# Engineering a nanobody against a Variovorax YCII-related protein

The target is a YCII-related domain-containing protein from Variovorax.

Target sequence: MPIALDCRYRPGGARDRLPIRAVHLDYMIANQARVLHGGPSLVDGELVGMYLLLATDDPAQADDFLAGEPYARAGLFAEVRRTLFTGYLPEPREGFLQELRREASRAVAAPD

Starting nanobody, numbered sequentially along the chain: ELQLVESGGGLVQAGGSLTVSCAASGFTSSIRVMGWSRQAPGKERELVAAIFRSGVIFYADTVKGRFTISRDNAKNTLYLQMNSLKPEDTAMYYCAAFRSPSDSDDEDDSYYWGQGTQVTVSG

All structures, and all judgments of how a change affects binding, are computed rather than measured.

## Step 1: V33I/V56I

Two binder valines each gain a carbon. Val33 in CDR1 rests on target Pro19, and Val56 in CDR2 on target Ala74. The modelled interface after V33I/V56I is plausibly far less stable.

No reliable pose emerges, so there are no new contacts to inspect. One site may lack room for a larger branched side chain, but this pair alone cannot say which. The starting design remains the running best.

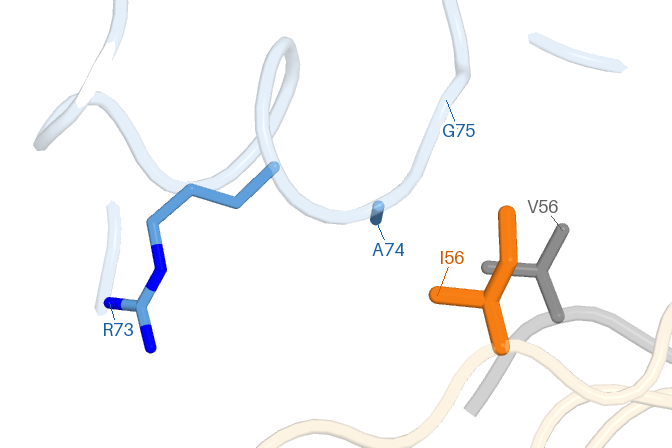
V56I beside target Arg73, Ala74 and Gly75, with the old side chain in gray, the new one in orange and target residues in blue. Only one of the repeated predictions is pictured each time, with dashes for its possible hydrogen bonds; the discussion ignores those that don't recur across predictions.

## Step 2: V33I/I57T

Binder Val33, on target Pro19, again becomes isoleucine, while CDR2 Ile57, which has no lasting contact, becomes threonine. Compared with the running best, V33I/I57T is predicted to enhance affinity for the target.

Ile33 reaches target Asp16 as well as Pro19, and Thr57 makes a backbone hydrogen bond with target Arg73. Binder Phe58 adds contact with target Ala74, although binder Leu47 leaves target Ile20 and Val23. Either the wider packing or the new bond could explain the gain. Since Ile33 is acceptable here, V56I becomes the likelier problem in step 1. Both changes are kept.

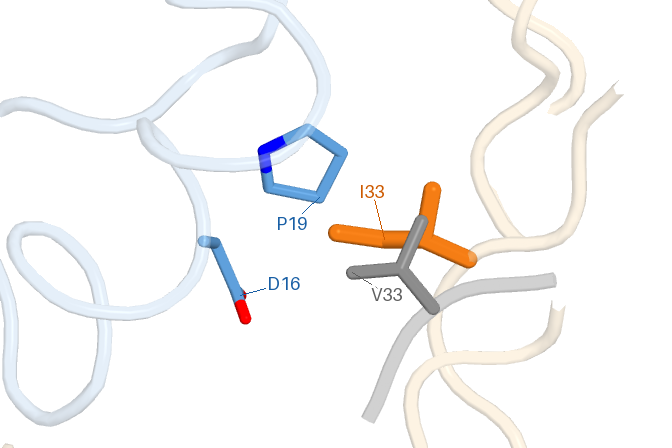
V33I with target Asp16 and Pro19.

## Step 3: F52W/E107R

Binder Phe52 in CDR2 lies against target Ile20 and Ala74, while Glu107 in CDR3 has no regular partner. F52W/E107R makes predicted binding much weaker.

The variant cannot be placed with confidence. Tryptophan may be too bulky for this hydrophobic site, or a new positive charge may suit CDR3 poorly, since that loop engages target Arg15. Neither change is kept.

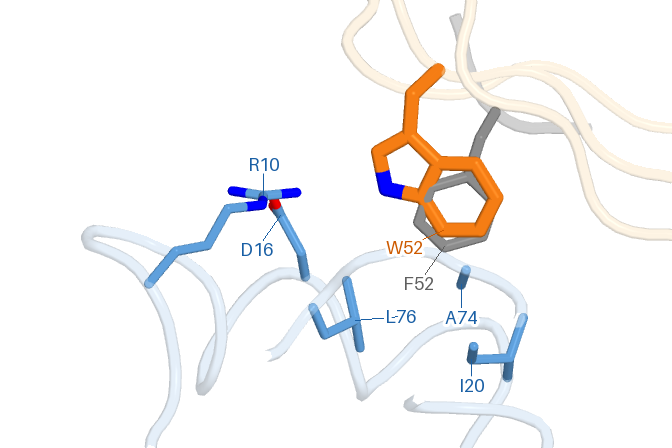
F52W among target Asp16, Ile20, Ala74 and Leu76.

## Step 4: M34T/P101E

Neither Met34 in the binder's CDR1 nor Pro101 in its CDR3 touches the target consistently. In the prediction, the M34T/P101E variant looks like a better binder than the running best.

The new residues make no lasting contact either, but binder Ser110 gains a hydrogen bond to target Arg15. The benefit therefore seems indirect: removing proline may let CDR3 settle differently, the added negative charge may favor the arginine, or Thr34 may adjust the nanobody's own packing. Both changes join the running best.

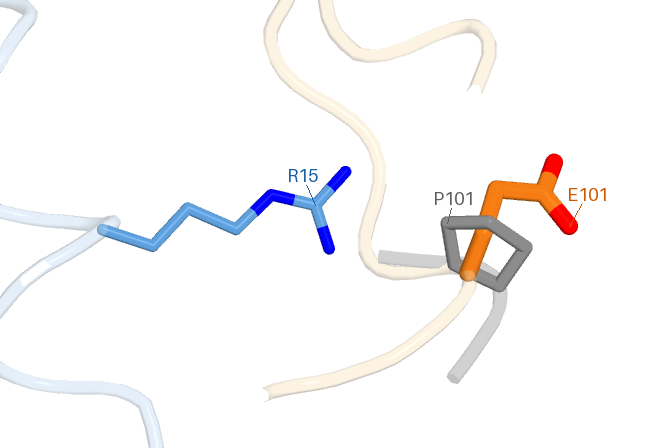
P101E shown with target Arg15.

## Step 5: F98D

Binder Phe98 in CDR3, which has no persistent target contact in the running best, becomes aspartate. The computed verdict on F98D is that binding worsens.

Asp98 forms a salt bridge with target Arg15, but the pose shifts. Binder Ile33 loses target Asp16 and Pro19, and binder Thr57 loses its bond to target Arg73. An attractive ion pair apparently fails to repay what the rearrangement costs, so Phe98 stays.

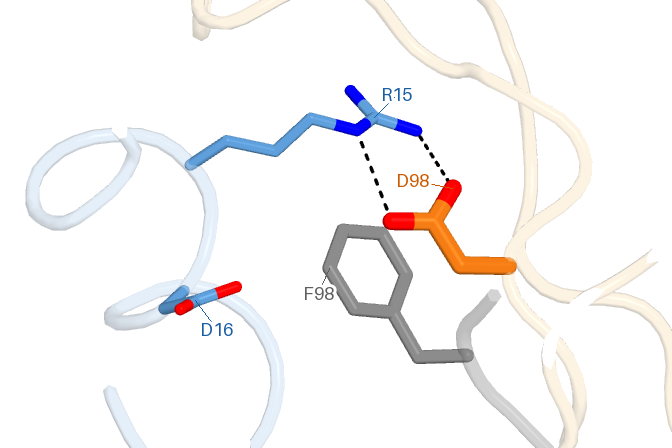
F98D with target Arg15 and Asp16.

## Step 6: V56E/D106Y

Binder Val56 now leans on target Arg73, and Asp106 in CDR3 only grazes target Arg15. After V56E/D106Y, the modelled interface is plausibly much less stable.

Glutamate beside arginine might seem complementary, yet no dependable pose results. Position 56 may need a small nonpolar side chain, or exchanging an acid for a ring may disturb CDR3. The running best is unchanged.

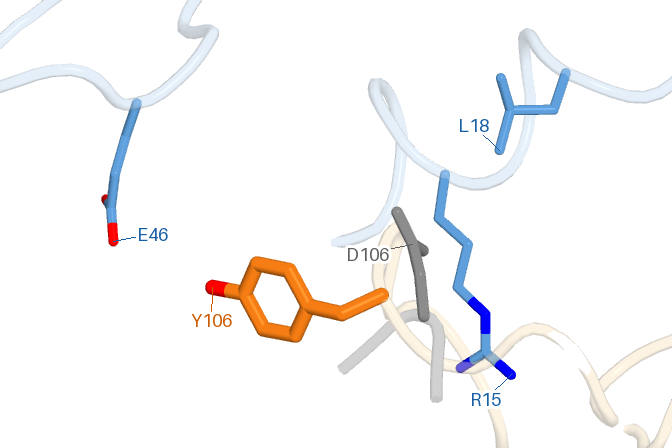
D106Y, laid onto the earlier design's pose, with target Arg15, Leu18 and Glu46.

## Step 7: F52K/F58W

Both CDR2 phenylalanines change. Binder Phe52 covers target Ile20 and Ala74, while binder Phe58 sits among target Ile20, Val23, Pro70, Arg73 and Ala74. Relative to the running best, F52K/F58W is predicted to reduce affinity sharply.

No convincing complex forms in the model. Lysine would bring a charge onto a nonpolar patch, and tryptophan could overfill the space that Phe58 occupies. Either might suffice, and both are discarded.

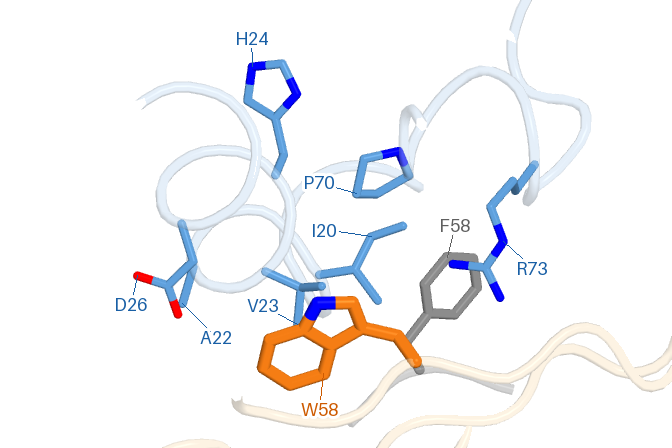
F58W, laid onto the earlier design's pose, among target Ile20, Val23, Pro70 and Arg73.

## Step 8: V56Q/F58M

Binder Val56, against target Arg73, becomes glutamine, and binder Phe58, which spans the patch around target Val23 and Pro70, becomes methionine. V56Q/F58M makes computed binding far weaker.

The pose is again uncertain. Methionine is hydrophobic but flexible and lacks a flat face, so shape may matter at position 58. Alternatively, glutamine may be too large for position 56, as isoleucine and glutamate may have been. The pair is dropped.

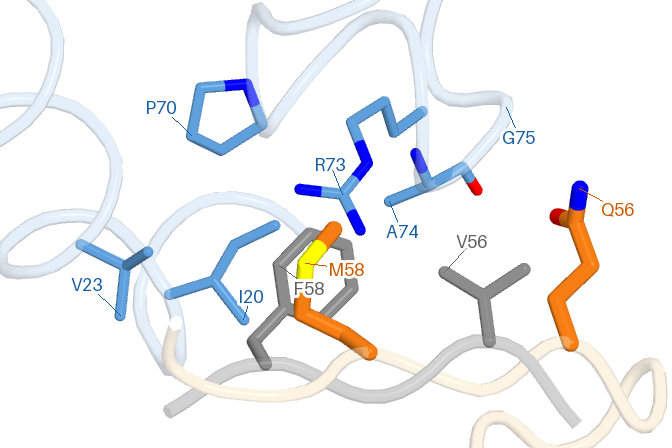
F58M and V56Q with target Ile20, Val23, Pro70, Arg73 and Ala74.

## Step 9: F98Y/E101D

In the binder's CDR3, Phe98 gains a hydroxyl and Glu101 is shortened by a carbon. Neither holds a steady contact beforehand. As modelled, the F98Y/E101D variant looks like neither a better nor a worse binder than the running best.

Tyr98 meets target Pro19 and binder Glu107 meets target Leu18, while Asp101 still has no partner. Preserving both the ring and the charge may explain the even result, and the added contacts bring no evident gain. The running best retains Phe98 and Glu101.

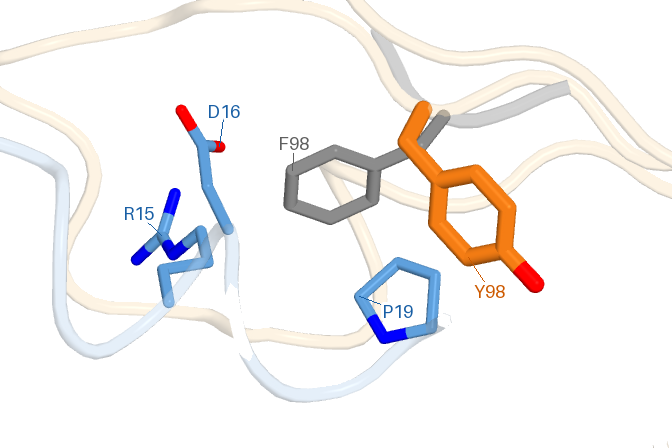
F98Y with target Arg15, Asp16 and Pro19.

## Step 10: T57Q/Y111M

Binder Thr57 has its backbone hydrogen bond with target Arg73, and Tyr111 in CDR3 brushes target Leu18 and Pro19. The predicted verdict on T57Q/Y111M is worsened binding.

Neither new residue keeps a regular contact. Side chains influence where the main chain lies, so glutamine may cost the backbone bond by nudging CDR2. Losing the tyrosine ring could also contribute. Neither change is carried forward.

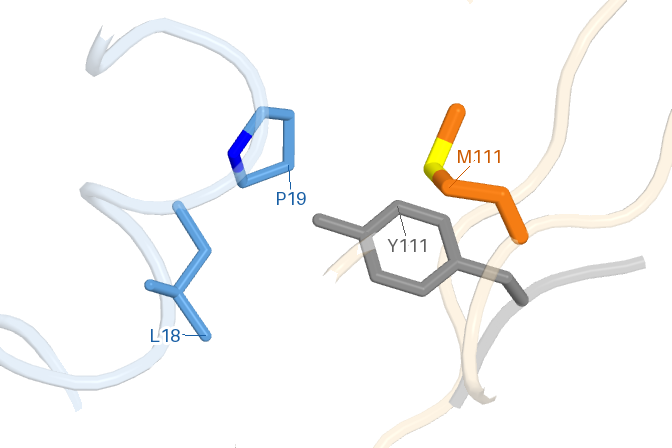
Y111M with target Leu18 and Pro19.

## Step 11: S102E/D106Y

Binder Ser102 and Asp106, both in CDR3, make only glancing contact with target Arg15. The computed interface after S102E/D106Y is plausibly less stable.

Glu102 finds no lasting partner, and Tyr106 remains at the fringe of the same arginine. These small contact differences do not explain the loss. The running best stands.

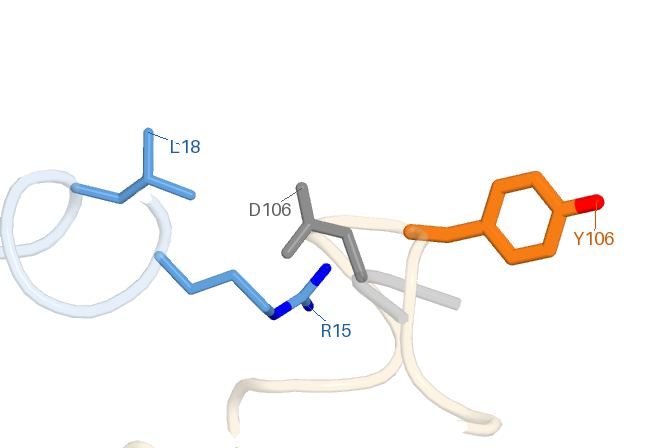
D106Y with target Arg15 and Leu18.

## Step 12: T57Q/F98D

This step replaces binder Thr57, which bonds to target Arg73, and binder Phe98, which has no stable contact. Compared with the running best, T57Q/F98D is predicted to reduce affinity greatly.

No trustworthy pose is found. F98D alone is already unfavorable in step 5, and adding T57Q appears to deepen the loss, perhaps because CDR2 and CDR3 are disturbed together. Both are set aside.

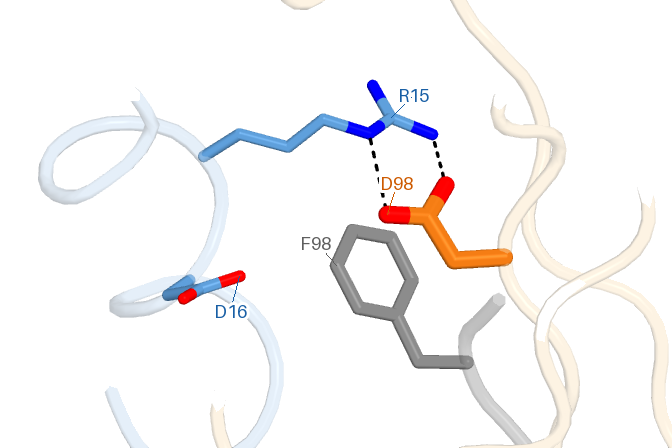
F98D beside target Arg15 and Asp16.

## Step 13: I33T/F52Y

Hydroxyl groups enter at binder Ile33, which contacts target Asp16 and Pro19, and at binder Phe52, which contacts target Ile20 and Ala74. I33T/F52Y is expected to make binding much weaker.

The model settles on no clear pose. Threonine offers less nonpolar surface than isoleucine, and either hydroxyl would be costly to bury without a hydrogen-bond partner. The two effects cannot be separated, and neither change is kept.

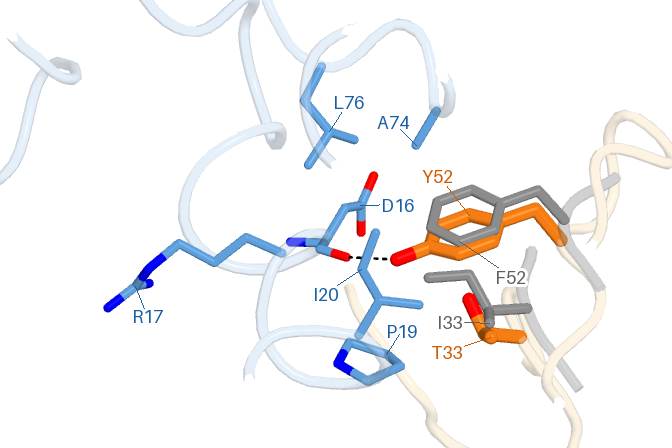
F52Y and I33T among target Asp16, Pro19, Ile20 and Ala74.

## Step 14: R99D

Binder Arg99 in CDR3, which has no sustained target contact, is replaced by a short side chain of opposite charge. By prediction, the R99D variant looks like a far better binder than the running best.

Binder Asp99 and Ser100 both gain backbone hydrogen bonds with target Arg15. Ser100 also bonds to target Asp16, and binder Phe98 settles against target Leu18, although binder Arg32 loses its salt bridge to target Asp16.

Because this change comes alone, the credit is its own. A likely reason is that removing a long, positive side chain lets CDR3 lie closer to target Arg15. The aspartate's charge may help, though it forms no salt bridge. R99D enters the running best.

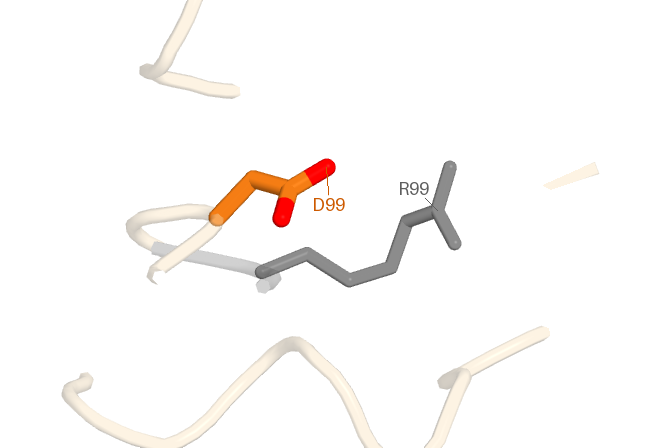
R99D, with no target residue near enough to be drawn.

## Step 15: I33T/F98Y

Binder Ile33 touches target Asp16 and Pro19, and binder Phe98 now lies across target Arg15, Leu18 and Pro19. The computed verdict on I33T/F98Y is that binding worsens greatly.

Each new residue keeps only target Pro19. The backbone bonds from binder Thr57 to target Arg73 and from binder Asp99 to target Arg15 also disappear. Thr33 is suspect because it also appears in step 13, but tyrosine, tolerated in step 9, may fit less well now that position 98 is closely packed. Both changes are rejected.

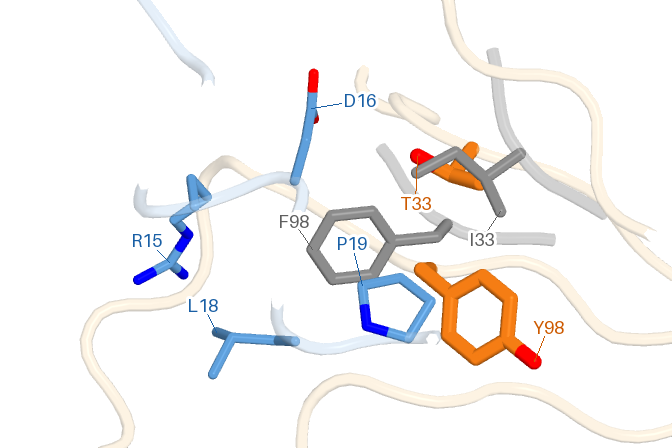
F98Y and I33T with target Arg15, Asp16, Leu18 and Pro19.

## Step 16: T57A/F58W

Binder Thr57, bonded to target Arg73, shrinks, while its neighbor Phe58, set among target Ile20, Val23, Pro70, Arg73 and Ala74, grows. Against the running best, T57A/F58W is predicted to reduce affinity severely.

As with the other Trp58 variant, in step 7, no credible pose emerges. This is consistent with crowding by the larger ring, although alanine may also alter the local backbone. The running best is retained.

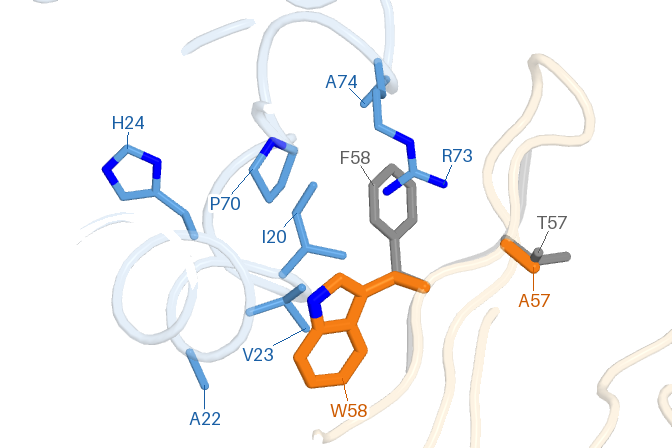
F58W and T57A, laid onto the earlier design's pose, with target Ile20, Val23, Pro70, Arg73 and Ala74.

## Step 17: F52G/S100R

Binder Phe52 rests on target Ile20 and Ala74, and binder Ser100 hydrogen-bonds with target Arg15 and Asp16. F52G/S100R makes modelled binding far weaker.

The complex cannot be positioned reliably. Glycine removes the ring from the hydrophobic patch, while arginine would put bulk and positive charge beside target Arg15. Either could account for the loss, and neither is adopted.

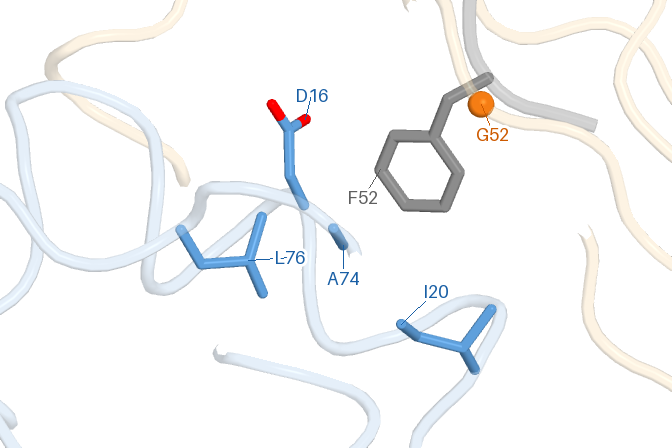
F52G, laid onto the earlier design's pose, with target Asp16, Ile20, Ala74 and Leu76.

## The final design and what the target favors

The overall best design comes from step 14. It carries V33I/M34T/I57T/R99D/P101E and is predicted to bind far better than the starting nanobody, with a confidently modelled interface.

Final sequence: ELQLVESGGGLVQAGGSLTVSCAASGFTSSIRITGWSRQAPGKERELVAAIFRSGVTFYADTVKGRFTISRDNAKNTLYLQMNSLKPEDTAMYYCAAFDSESDSDDEDDSYYWGQGTQVTVSG

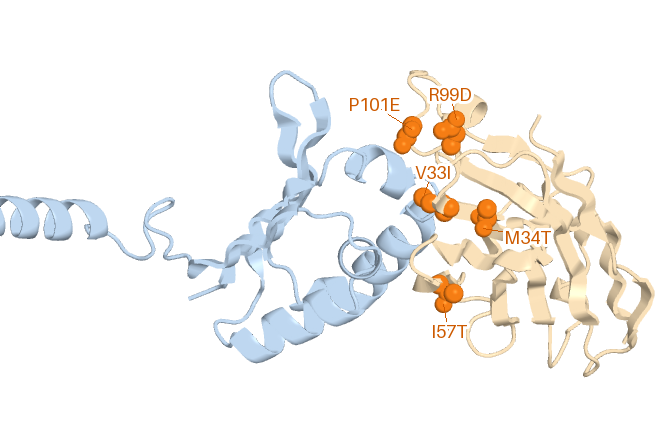
The whole final complex, with the target in pale blue, the binder in pale orange and side chains that differ from the start as orange spheres.

The predictions favor closely fitted nonpolar side chains on the target's hydrophobic surface. Binder Phe52 and Phe58 together cover target Ile20, Val23, Pro70, Arg73 and Ala74, and binder Thr57 adds a backbone bond to that arginine. Nearby, isoleucine at binder position 33 and phenylalanine at 98 pack around target Pro19.

They also favor a CDR3 that surrounds target Arg15 with hydrogen bonds from small polar residues: binder Asp99, Ser100, Ser102 and Ser110. Replacing arginine with aspartate at position 99 is the clearest single gain. Placement matters, however, since aspartate at position 98 lowers predicted affinity despite forming a salt bridge.

Most changes come in pairs, so the cautions describe patterns rather than isolated causes. On the binder, the predictions disfavor replacing either CDR2 phenylalanine, enlarging Val56, exchanging Thr57 for glutamine or alanine, placing threonine at 33 or tyrosine at 106, and adding arginine to the loop that holds target Arg15.